# Design review: an antibody Fv against a helix-turn-helix protein

Target, a helix-turn-helix domain-containing protein: MEKYLTSNSVCEMFHISKRTLNRWQEKTPWGVPFPAPAFGSDGGTMKRYLTTEVIAWEEKCQVSEPVKKAI

Starting Fv, numbered sequentially along VH and VL: VH: EVQLVQSGAEVKKPGESLKISCKGSGYNFTNSSIGWVRQMPGKGLEWMGIILPYYDRTRYSPSFQGQVTISADKSITTAYLQWSSLKASDTAMYYCARGRGGRYADYGHWGQGTLVTVSS VL: DIVMTQTPLSSPVTLGQPASISCRSSQSLDIIDWPTELYWLQQRPGQPPRLLIYEVSNRASGVPDRFSGSGAGTDFTLKISRVEAEDVGVYYCMQGFRLPVTFGGGTKVEIK

Computed backbone of the complex, before any changes:
């Protein structure tokens, strides 16, 4: 298991755009914000995400009350 | 072209070990998921679990947790389903399916199936 | 676990007539700003499952337009507008909203 994930890897894994990944820093459909990069920034050093934090986030989303549509 | 090619049919006795394979091609194997689905003779579909090879992380259905091992070898783009000790009740067709990473059920491509027969 | 309940169990249909298959989930599959992860599979006799409909209503590549999906929340429907001989098989709904992934019990479509 690689220690870090790139933004490209995250986007491929979740089938999302980089724009969506940036929005996930504030909130996601599951009500749990995506982990902040361990280092890197837009326009600077390439962003890197801790793999363990992404896994923990995904597990938390499985038990969280998602943001439901009003139907 | 995305393809999933499974290993051939198996005839085994109870208590024997078995490892069946699912080789993916035509896509980024490392960043896609592989799910395993059982179909017992004349029955419906049962989800067994999933692996995402980049994480080297598996998630199992509670019904199959501890009963099988799901693994992958990224260097040969192959996923595996493994039993340490087969039972007659393991007789079934086993399918692999390719999903998009964190989408556990978006199975757009399926293997041809591996028939496993376990009898004394 | 999310239980997927599929009706009818069997749907014998006259060639050229419509068929309709219902799938109900034990909880809502809808969330804001994410596709509803409800899928329909077709399994022809002796073949692996094939994706027909993804995300409620989108036809997979190569799926004829006589197949349509609809629904929201807990209630979903697959329709075949004019059943053809090649449509014989078992149809499954499947949810990917929560682990474990679960399937409906299947609906056998056959020509009477």
């Amino acid at each position: 298991m690689e220690k870090y994930l790139t933004s490209n890897s995250v986007c491929e894994m979740f089938h999302i755009s980089k724009r969506t990944l940036n929005r996930w820093q504030e909130k996601t459909p599951w009500g749990v914000p995506f982990p902040a990069p361990a280092f890197g920034s837009d326009g600077g050093t390439m962003k890197r995400y801790l793999t363990t934090e992404v896994i923990a986030w995904e597990e938390k989303c499985q038990v969280s009350e998602p943001v439901k549509k009003a139907i | 072209e995305v393809q999933l090619v499974q290993s051939g049919a198996e005839v085994k006795k109870p208590g024997e070990s078995l490892k069946i394979s699912c080789k993916g091609s035509g896509y980024n194997f490392t960043n896609s998921s592989i799910g395993w689905v059982r179909q017992m003779p004349g029955k419906g579909l049962e989800w067994m679990g999933i692996i995402l090879p980049y994480y080297d992380r598996t998630r199992y259905s509670p019904s199959f947790q501890g009963q099988v091992t799901i693994s992958a070898d990224k260097s040969i783009t192959t996923a595996y389903l493994q039993w340490s000790s087969l039972k007659a009740s393991d007789t079934a067709m086993y399918y692999c399916a390719r999903g998009r990473g964190g989408r556990y059920a978006d199975y757009g491509h399926w293997g041809q199936g591996t028939l496993v027969t376990v009898s004394s | 676990d999310i239980v997927m309940t599929q009706t009818p169990l069997s749907s014998p249909v006259t060639l050229g007539q419509p068929a309709s298959i219902s799938c109900r989930s034990s909880q809502s599959l809808d969330i804001i700003d994410w596709p509803t992860e409800l899928y329909w599979l077709q399994q022809r006799p002796g073949q692996p499952p094939r994706l027909l409909i993804y995300e409620v209503s989108n036809r997979a590549s190569g799926v004829p337009d006589r197949f349509s999906g609809s629904g929201a929340g807990t209630d979903f429907t697959l329709k075949i507008s004019r059943v053809e001989a090649e449509d014989v098989g078992v149809y499954y709904c499947m949810q990917g909203f929560r682990l474990p992934v679960t399937f409906g019990g299947g609906t056998k479509v056959e020509i009477k």

All structures and binding outcomes here were predicted, and none was tested experimentally.

## Trial 1: VH Y55I + VL L99G

VH Y55 lay against target M13, T51 and I55, while VL L99 touched target Q62 and hydrogen-bonded to it through its own backbone. The predicted effect of VH Y55I + VL L99G on binding was detrimental, and the starting design was kept. The variant could not be placed reliably; its smaller side chains may have left too little nonpolar contact.

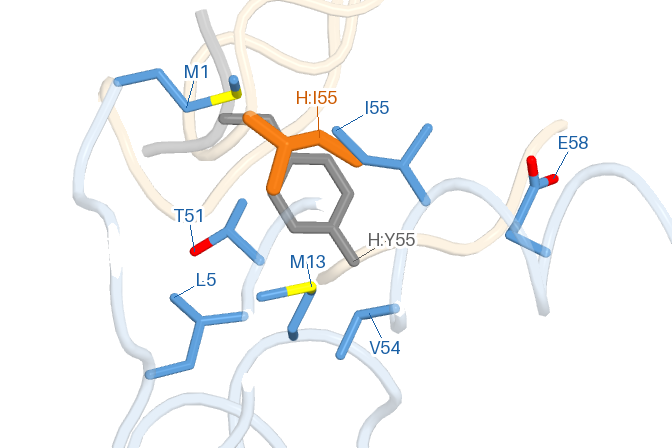
VH Y55I near target M13, T51 and I55, with the old side chain gray, the new one orange and target residues blue. The close-ups each come from a single predicted structure, whose polar contacts are dashed; some don't hold up in repeat predictions, and the text doesn't count them.

## Trial 2: VH Y55R + VH R57P

VH Y55 and VH R57 both touched target I55, and the arginine formed a salt bridge with target E59. In the prediction, VH Y55R + VH R57P appeared to compromise binding and was dropped. No dependable complex emerged. Plausibly, the new arginine put charge on a nonpolar patch, while proline removed the salt bridge and constrained CDR-H2.

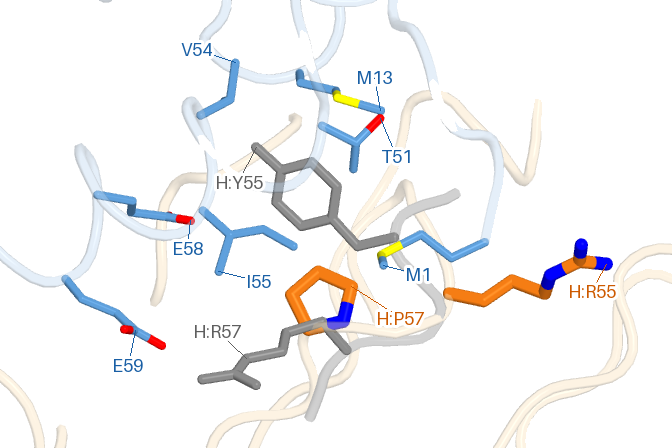
VH Y55R + VH R57P laid onto the earlier design's pose, near target M13, I55 and E59.

## Trial 3: VH G102L + VL I32Y

VH G102 made a backbone hydrogen bond with target M13, and VL I32 made one with target V67, which it also rested against. With VH G102L + VL I32Y, predicted binding came out stronger, giving a new best design so far.

Both bonds survived. Leucine added contact with target M13, F14 and E58, tyrosine reached target K27, and VL D33 gained a salt bridge with target R23. Either mutation could have helped by filling unused space.

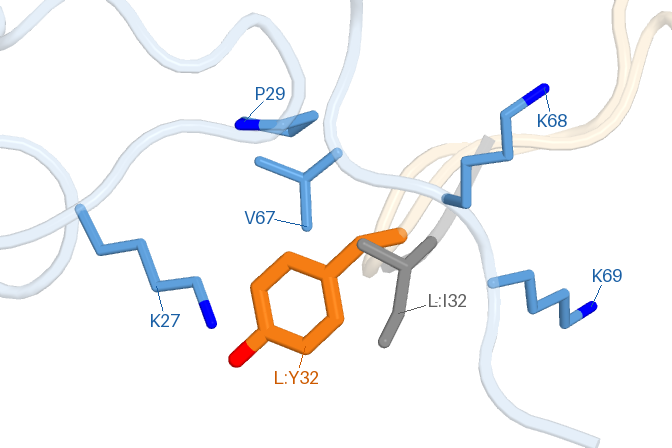
VL I32Y beside target K27, P29 and V67.

## Trial 4: VH R100I + VL Y32I

VH R100 touched and hydrogen-bonded to target H15, and VL Y32 contacted target K27 and V67. Against the best design so far, VH R100I + VL Y32I likely lost on modelled binding and was set aside. Its placement was uncertain. Isoleucine offers neither arginine's side-chain hydrogen bonds nor tyrosine's reach, and either loss may have mattered.

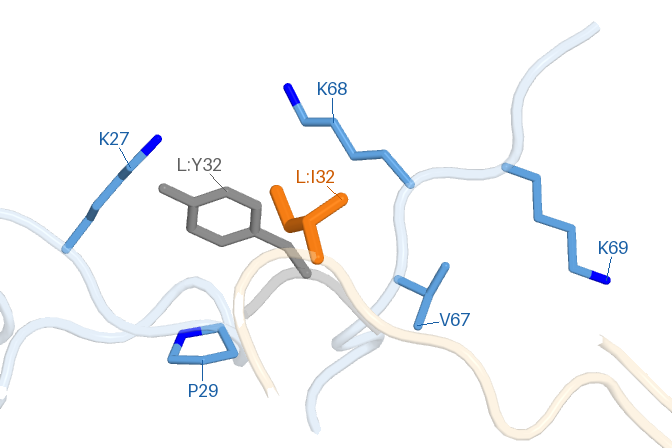
VL Y32I near target K27, P29 and V67.

## Trial 5: VH G101V + VH L102I

VH G101 only grazed target M13, whereas VH L102 bonded to that residue's backbone and touched target M13, F14 and E58. When introduced, VH G101V + VH L102I improved predicted binding and was carried forward.

Valine settled against target M13 and F14, and isoleucine met target F14, W30 and W57. Among other shifts, VL R98 gained a salt bridge with target E65. Fuller coverage of the aromatic patch probably outweighed the lost backbone bond.

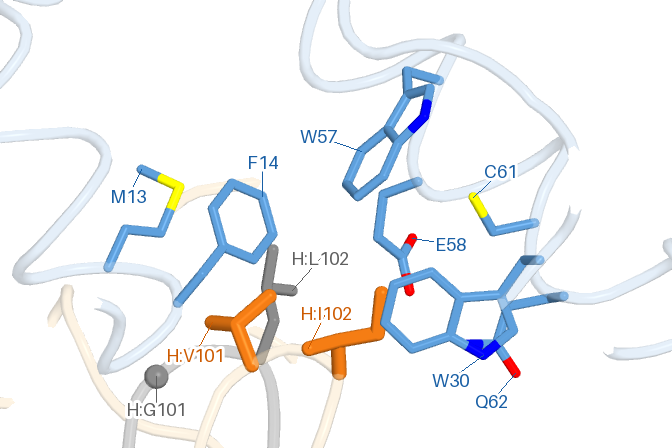
VH G101V + VH L102I among target M13, F14, W30 and W57.

## Trial 6: VL D33E + VL F97W

VL D33 paired with target R23, and VL F97 rested on target P66. The computed effect of VL D33E + VL F97W on binding was strongly detrimental, so neither was kept. Glutamate preserved the salt bridge and tryptophan added target P29 and W30, although VL R98 lost its bridge to target E65. These contacts did not explain so large a decline.

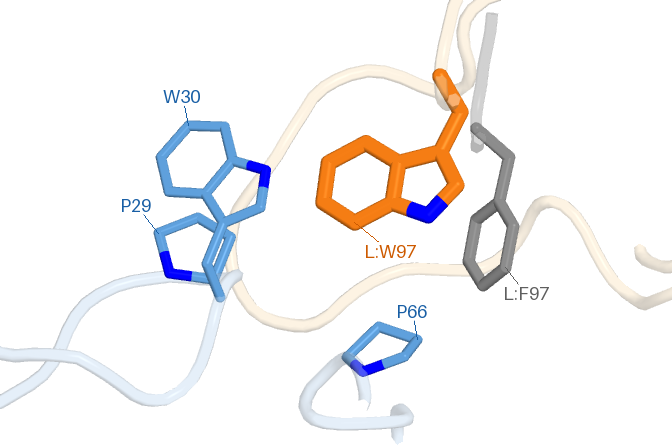
VL F97W beside target P29, W30 and P66.

## Trial 7: VL D33F + VL F97I

The same VL residues, partners of target R23 and P66, became phenylalanine and isoleucine. In the model, VL D33F + VL F97I appeared to compromise binding severely and was discarded. Phenylalanine lay against target R23 without balancing its charge, and isoleucine only brushed target P66 and K68. Losing the ion pair and loosening nearby packing may both have contributed.

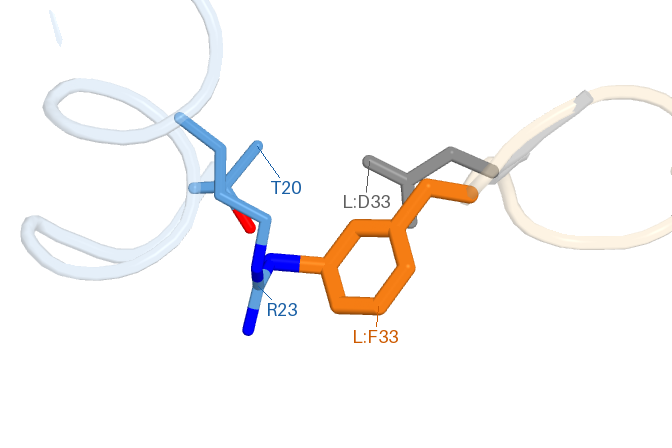
VL D33F near target T20 and R23.

## Trial 8: VH R103Y + VL Y32L + VL F97N

VH R103 skimmed target F14 and H15, VL Y32 contacted target K27, T28 and V67, and VL F97 met target P66. With VH R103Y + VL Y32L + VL F97N, predicted binding came out far weaker, and the trial 5 design stayed. Removing both VL rings may have been costly, but without a reliable structure the cause remained open.

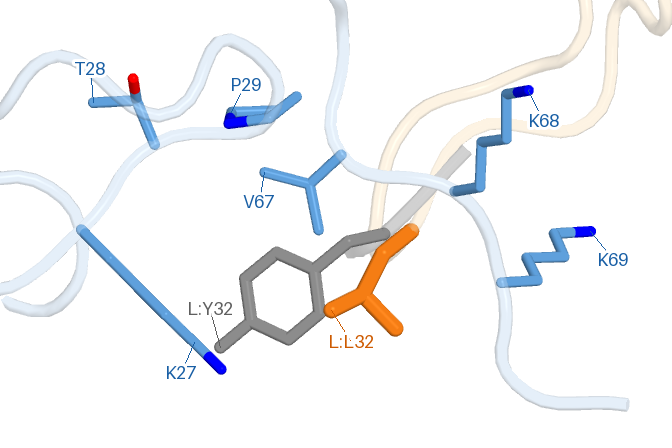
VL Y32L near target K27, T28 and V67.

## Trial 9: VH R100T + VL D33Q

VH R100 hydrogen-bonded to target H15, and VL D33 balanced the charge of target R23. Against the best design so far, VH R100T + VL D33Q likely lost heavily on computed binding and was rejected. Both replacements made only glancing contact. Threonine was probably too short to cover the histidine, and neutral glutamine could not sustain a salt bridge.

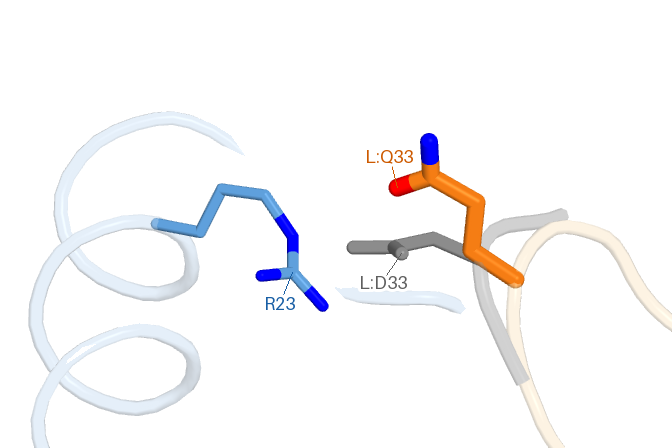
VL D33Q beside target R23.

## Trial 10: VH Y54N + VH R100Y

VH Y54 touched target M1 and M13, while VH R100 lay against and bonded to target H15. Introducing VH Y54N + VH R100Y had essentially no effect on predicted binding, and the pair was not adopted.

Asparagine still touched target M13, and tyrosine covered target M13 and H15, suggesting that a large ring could substitute for arginine. The bridge from VL R98 to target E65 disappeared, so it seemed dispensable.

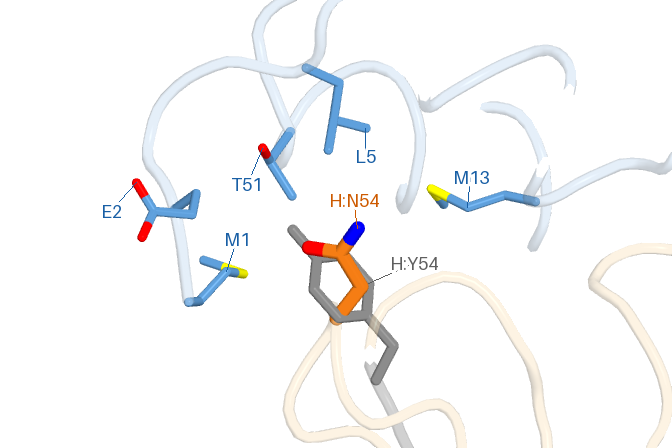
VH Y54N near target M1, L5 and M13.

## Trial 11: VH Y55W + VH I102L + VH Y104H

VH Y55 contacted target M13, I55 and E58, and VH I102 met target F14, W30 and W57. VH Y104 hydrogen-bonded to target E58 and touched target Q62. The predicted effect of VH Y55W + VH I102L + VH Y104H on binding was favorable, and all were retained.

Tryptophan added target F14, leucine added target W24 and E58, and histidine bonded to target Q62 instead. Deeper burial of the aromatic patch was a plausible cause, though no mutation was isolated.

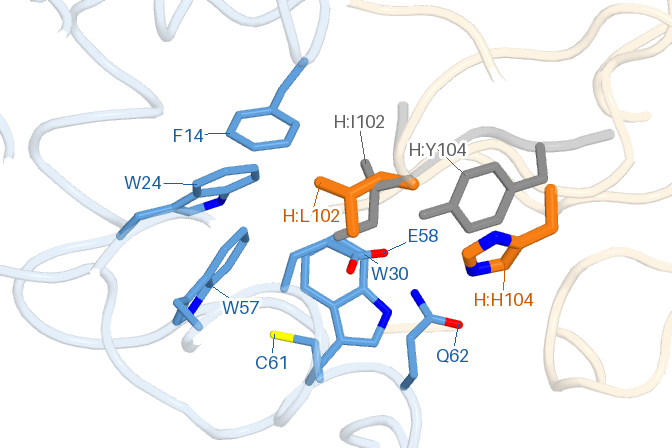
VH I102L + VH Y104H among target F14, W24, W57 and Q62.

## Trial 12: VH N31H + VH H104N + VL I31W

VH N31 touched target M13, VH H104 touched and bonded to target Q62, and VL I31 sat among target P29, W30 and P66. As modelled, VH N31H + VH H104N + VL I31W appeared to compromise binding and was dropped.

Histidine kept the methionine contact, but asparagine retained only the hydrogen bond. VL W31 lost target P29, and VH L102 lost target W24, suggesting a looser fit.

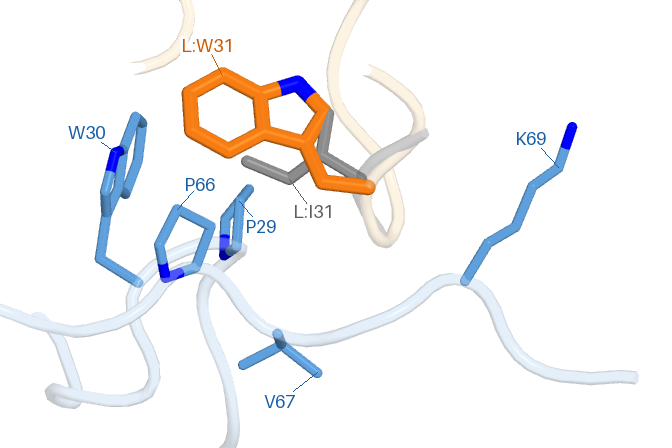
VL I31W beside target P29, W30 and P66.

## Trial 13: VH Y54F + VH W55F + VL Y32I

VH Y54 touched target M1, VH W55 covered target M13, F14, I55 and E58, and VL Y32 met target K27, T28 and V67. With VH Y54F + VH W55F + VL Y32I, predicted binding came out weaker, leaving the trial 11 design in place.

VH F54 moved to target L5, M13 and T51, and VH F55 kept tryptophan's partners. VL I32 exchanged target K27 and T28 for K68 and K69, while VL D33 lost its bridge to target R23. This CDR-L1 rearrangement was a likely liability.

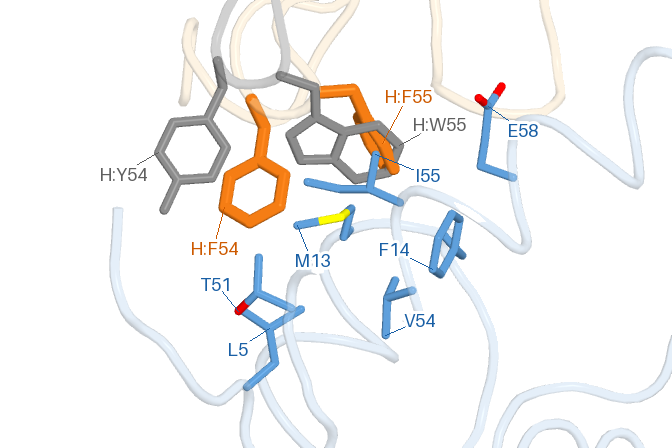
VH Y54F + VH W55F near target L5, M13, F14 and I55.

## Trial 14: VH Y54F + VL Y32I

VH Y54, beside target M1, and VL Y32, beside target K27, T28 and V67, changed again, this time with VH W55 intact. Against the best design so far, VH Y54F + VL Y32I likely lost by a wide margin on predicted binding and was discarded.

VH F54 stayed on target M1, while the CDR-L1 shift and salt-bridge loss recurred. Trial 13 differed only by VH W55F and lost less, suggesting that phenylalanine helped in this background.

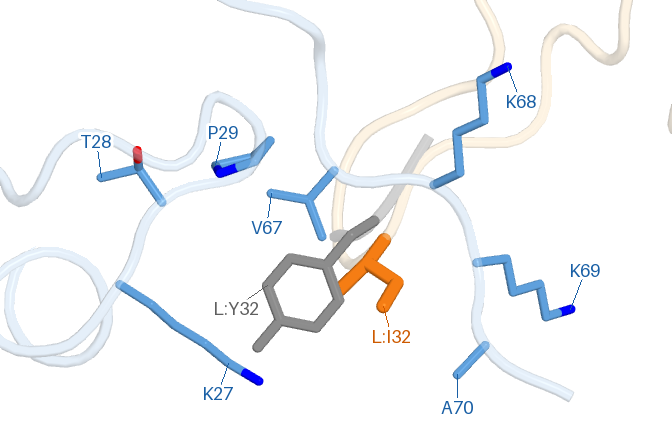
VL Y32I among target K27, T28, V67, K68 and K69.

## Trial 15: VH Y54M + VL I31F

VH Y54 contacted target M1, and VL I31 fitted against target P29, W30 and P66. When introduced, VH Y54M + VL I31F greatly impaired predicted binding and was not kept. No trustworthy pose was found. Together with trial 12, this hinted that aromatic rings fitted poorly at VL 31, although other mutations accompanied both.

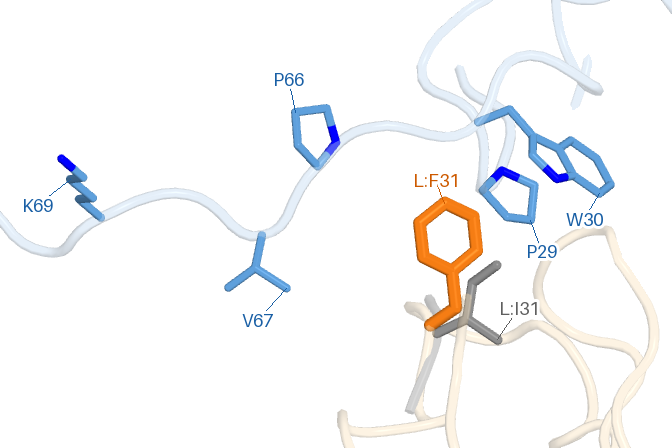
VL I31F near target P29, W30 and P66.

## Trial 16: VH W55F + VL F97M

VH W55 covered target M13, F14, I55 and E58, and VL F97 touched target P66. The computed effect of VH W55F + VL F97M on binding was favorable, making this the best design so far.

VH F55 held the same partners, while methionine made no lasting contact. VH N31 gained a hydrogen bond to target H15, and VH H104 lost its bond to target Q62. Trials 13 and 14 pointed to the smaller ring as the likelier contributor; methionine's role remained unknown.

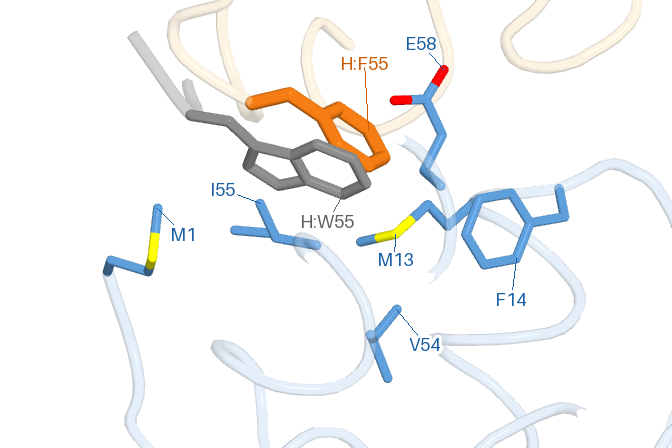
VH W55F among target M13, F14, I55 and E58.

## Trial 17: VH N31F + VH F55I + VH R100P

VH N31 hydrogen-bonded with target E12 and H15, VH F55 covered target M13, F14, I55 and E58, and VH R100 touched target H15. In the prediction, VH N31F + VH F55I + VH R100P appeared to compromise binding sharply and was rejected.

Phenylalanine touched target S9, E12 and M13 without hydrogen bonding, isoleucine reached only target M1 and I55, and proline remained against target H15. Lost polar bonds and poorer nonpolar coverage probably both counted.

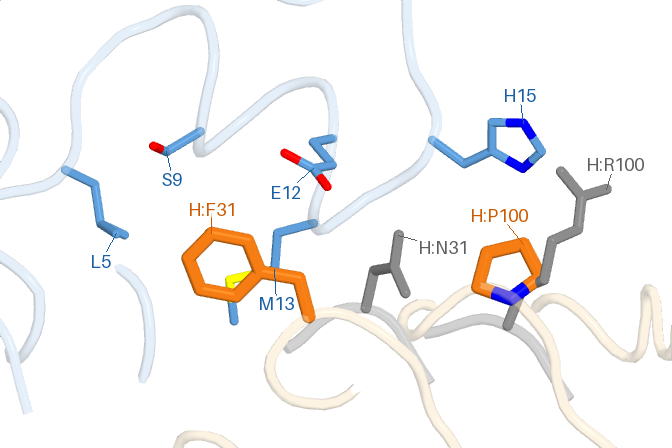
VH N31F + VH R100P near target S9, E12, M13 and H15.

## Trial 18: VH L102K + VH R103I

VH L102 nestled among target F14, W24, W30 and W57, and VH R103 bonded to the backbone of target F14 and H15. With VH L102K + VH R103I, predicted binding came out weaker, and neither was retained.

Lysine kept only target F14, while isoleucine moved onto target W30, W57, E58 and C61. VH N31 also lost its hydrogen bonds. CDR-H3 may have rearranged to avoid burying lysine's charge.

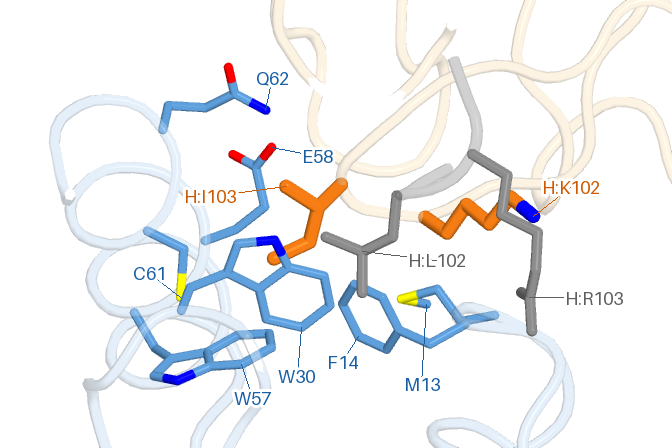
VH L102K + VH R103I among target F14, W30, W57 and E58.

## The best design and what the predictions favored

The trial 16 design was best overall, with a confidently modelled interface and far better predicted binding than the start. It carried VH Y55F + VH G101V + VH G102L + VH Y104H + VL I32Y + VL F97M.

Final sequence: VH: EVQLVQSGAEVKKPGESLKISCKGSGYNFTNSSIGWVRQMPGKGLEWMGIILPYFDRTRYSPSFQGQVTISADKSITTAYLQWSSLKASDTAMYYCARGRVLRHADYGHWGQGTLVTVSS VL: DIVMTQTPLSSPVTLGQPASISCRSSQSLDIYDWPTELYWLQQRPGQPPRLLIYEVSNRASGVPDRFSGSGAGTDFTLKISRVEAEDVGVYYCMQGMRLPVTFGGGTKVEIK

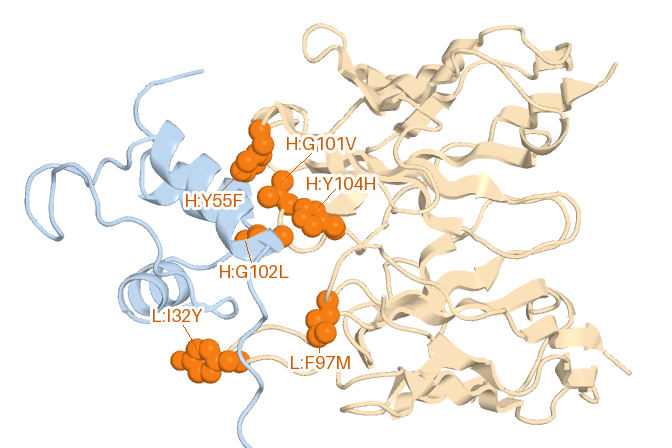
The final complex, with the target pale blue, the binder pale orange and side chains differing from the start as orange spheres.

Because mutations came in groups, most single-position preferences remained inferences. The predictions chiefly favored nonpolar coverage: valine at VH 101 against target F14, leucine at VH 102 among target F14, W24, W30 and W57, and an aromatic ring, preferably phenylalanine, at VH 55 over target M13 and I55. VL W34, never varied, also covered target W24 and W30.

Around that core, they favored isoleucine at VL 31, tyrosine at VL 32, aspartate at VL 33 opposite target R23, and a large side chain at VH 100 against target H15. VH N31 and VH R103 supplied hydrogen bonds to the target backbone, while VH R57 and VH R59 faced the acidic patch of target E58 and E59.

They disfavored designs with positive charge at VH 55 or VH 102, isoleucine at VH 55, rings at VL 31, aliphatic residues at VL 32, shorter side chains at VH 100, or any tested replacement of VL D33, even glutamate.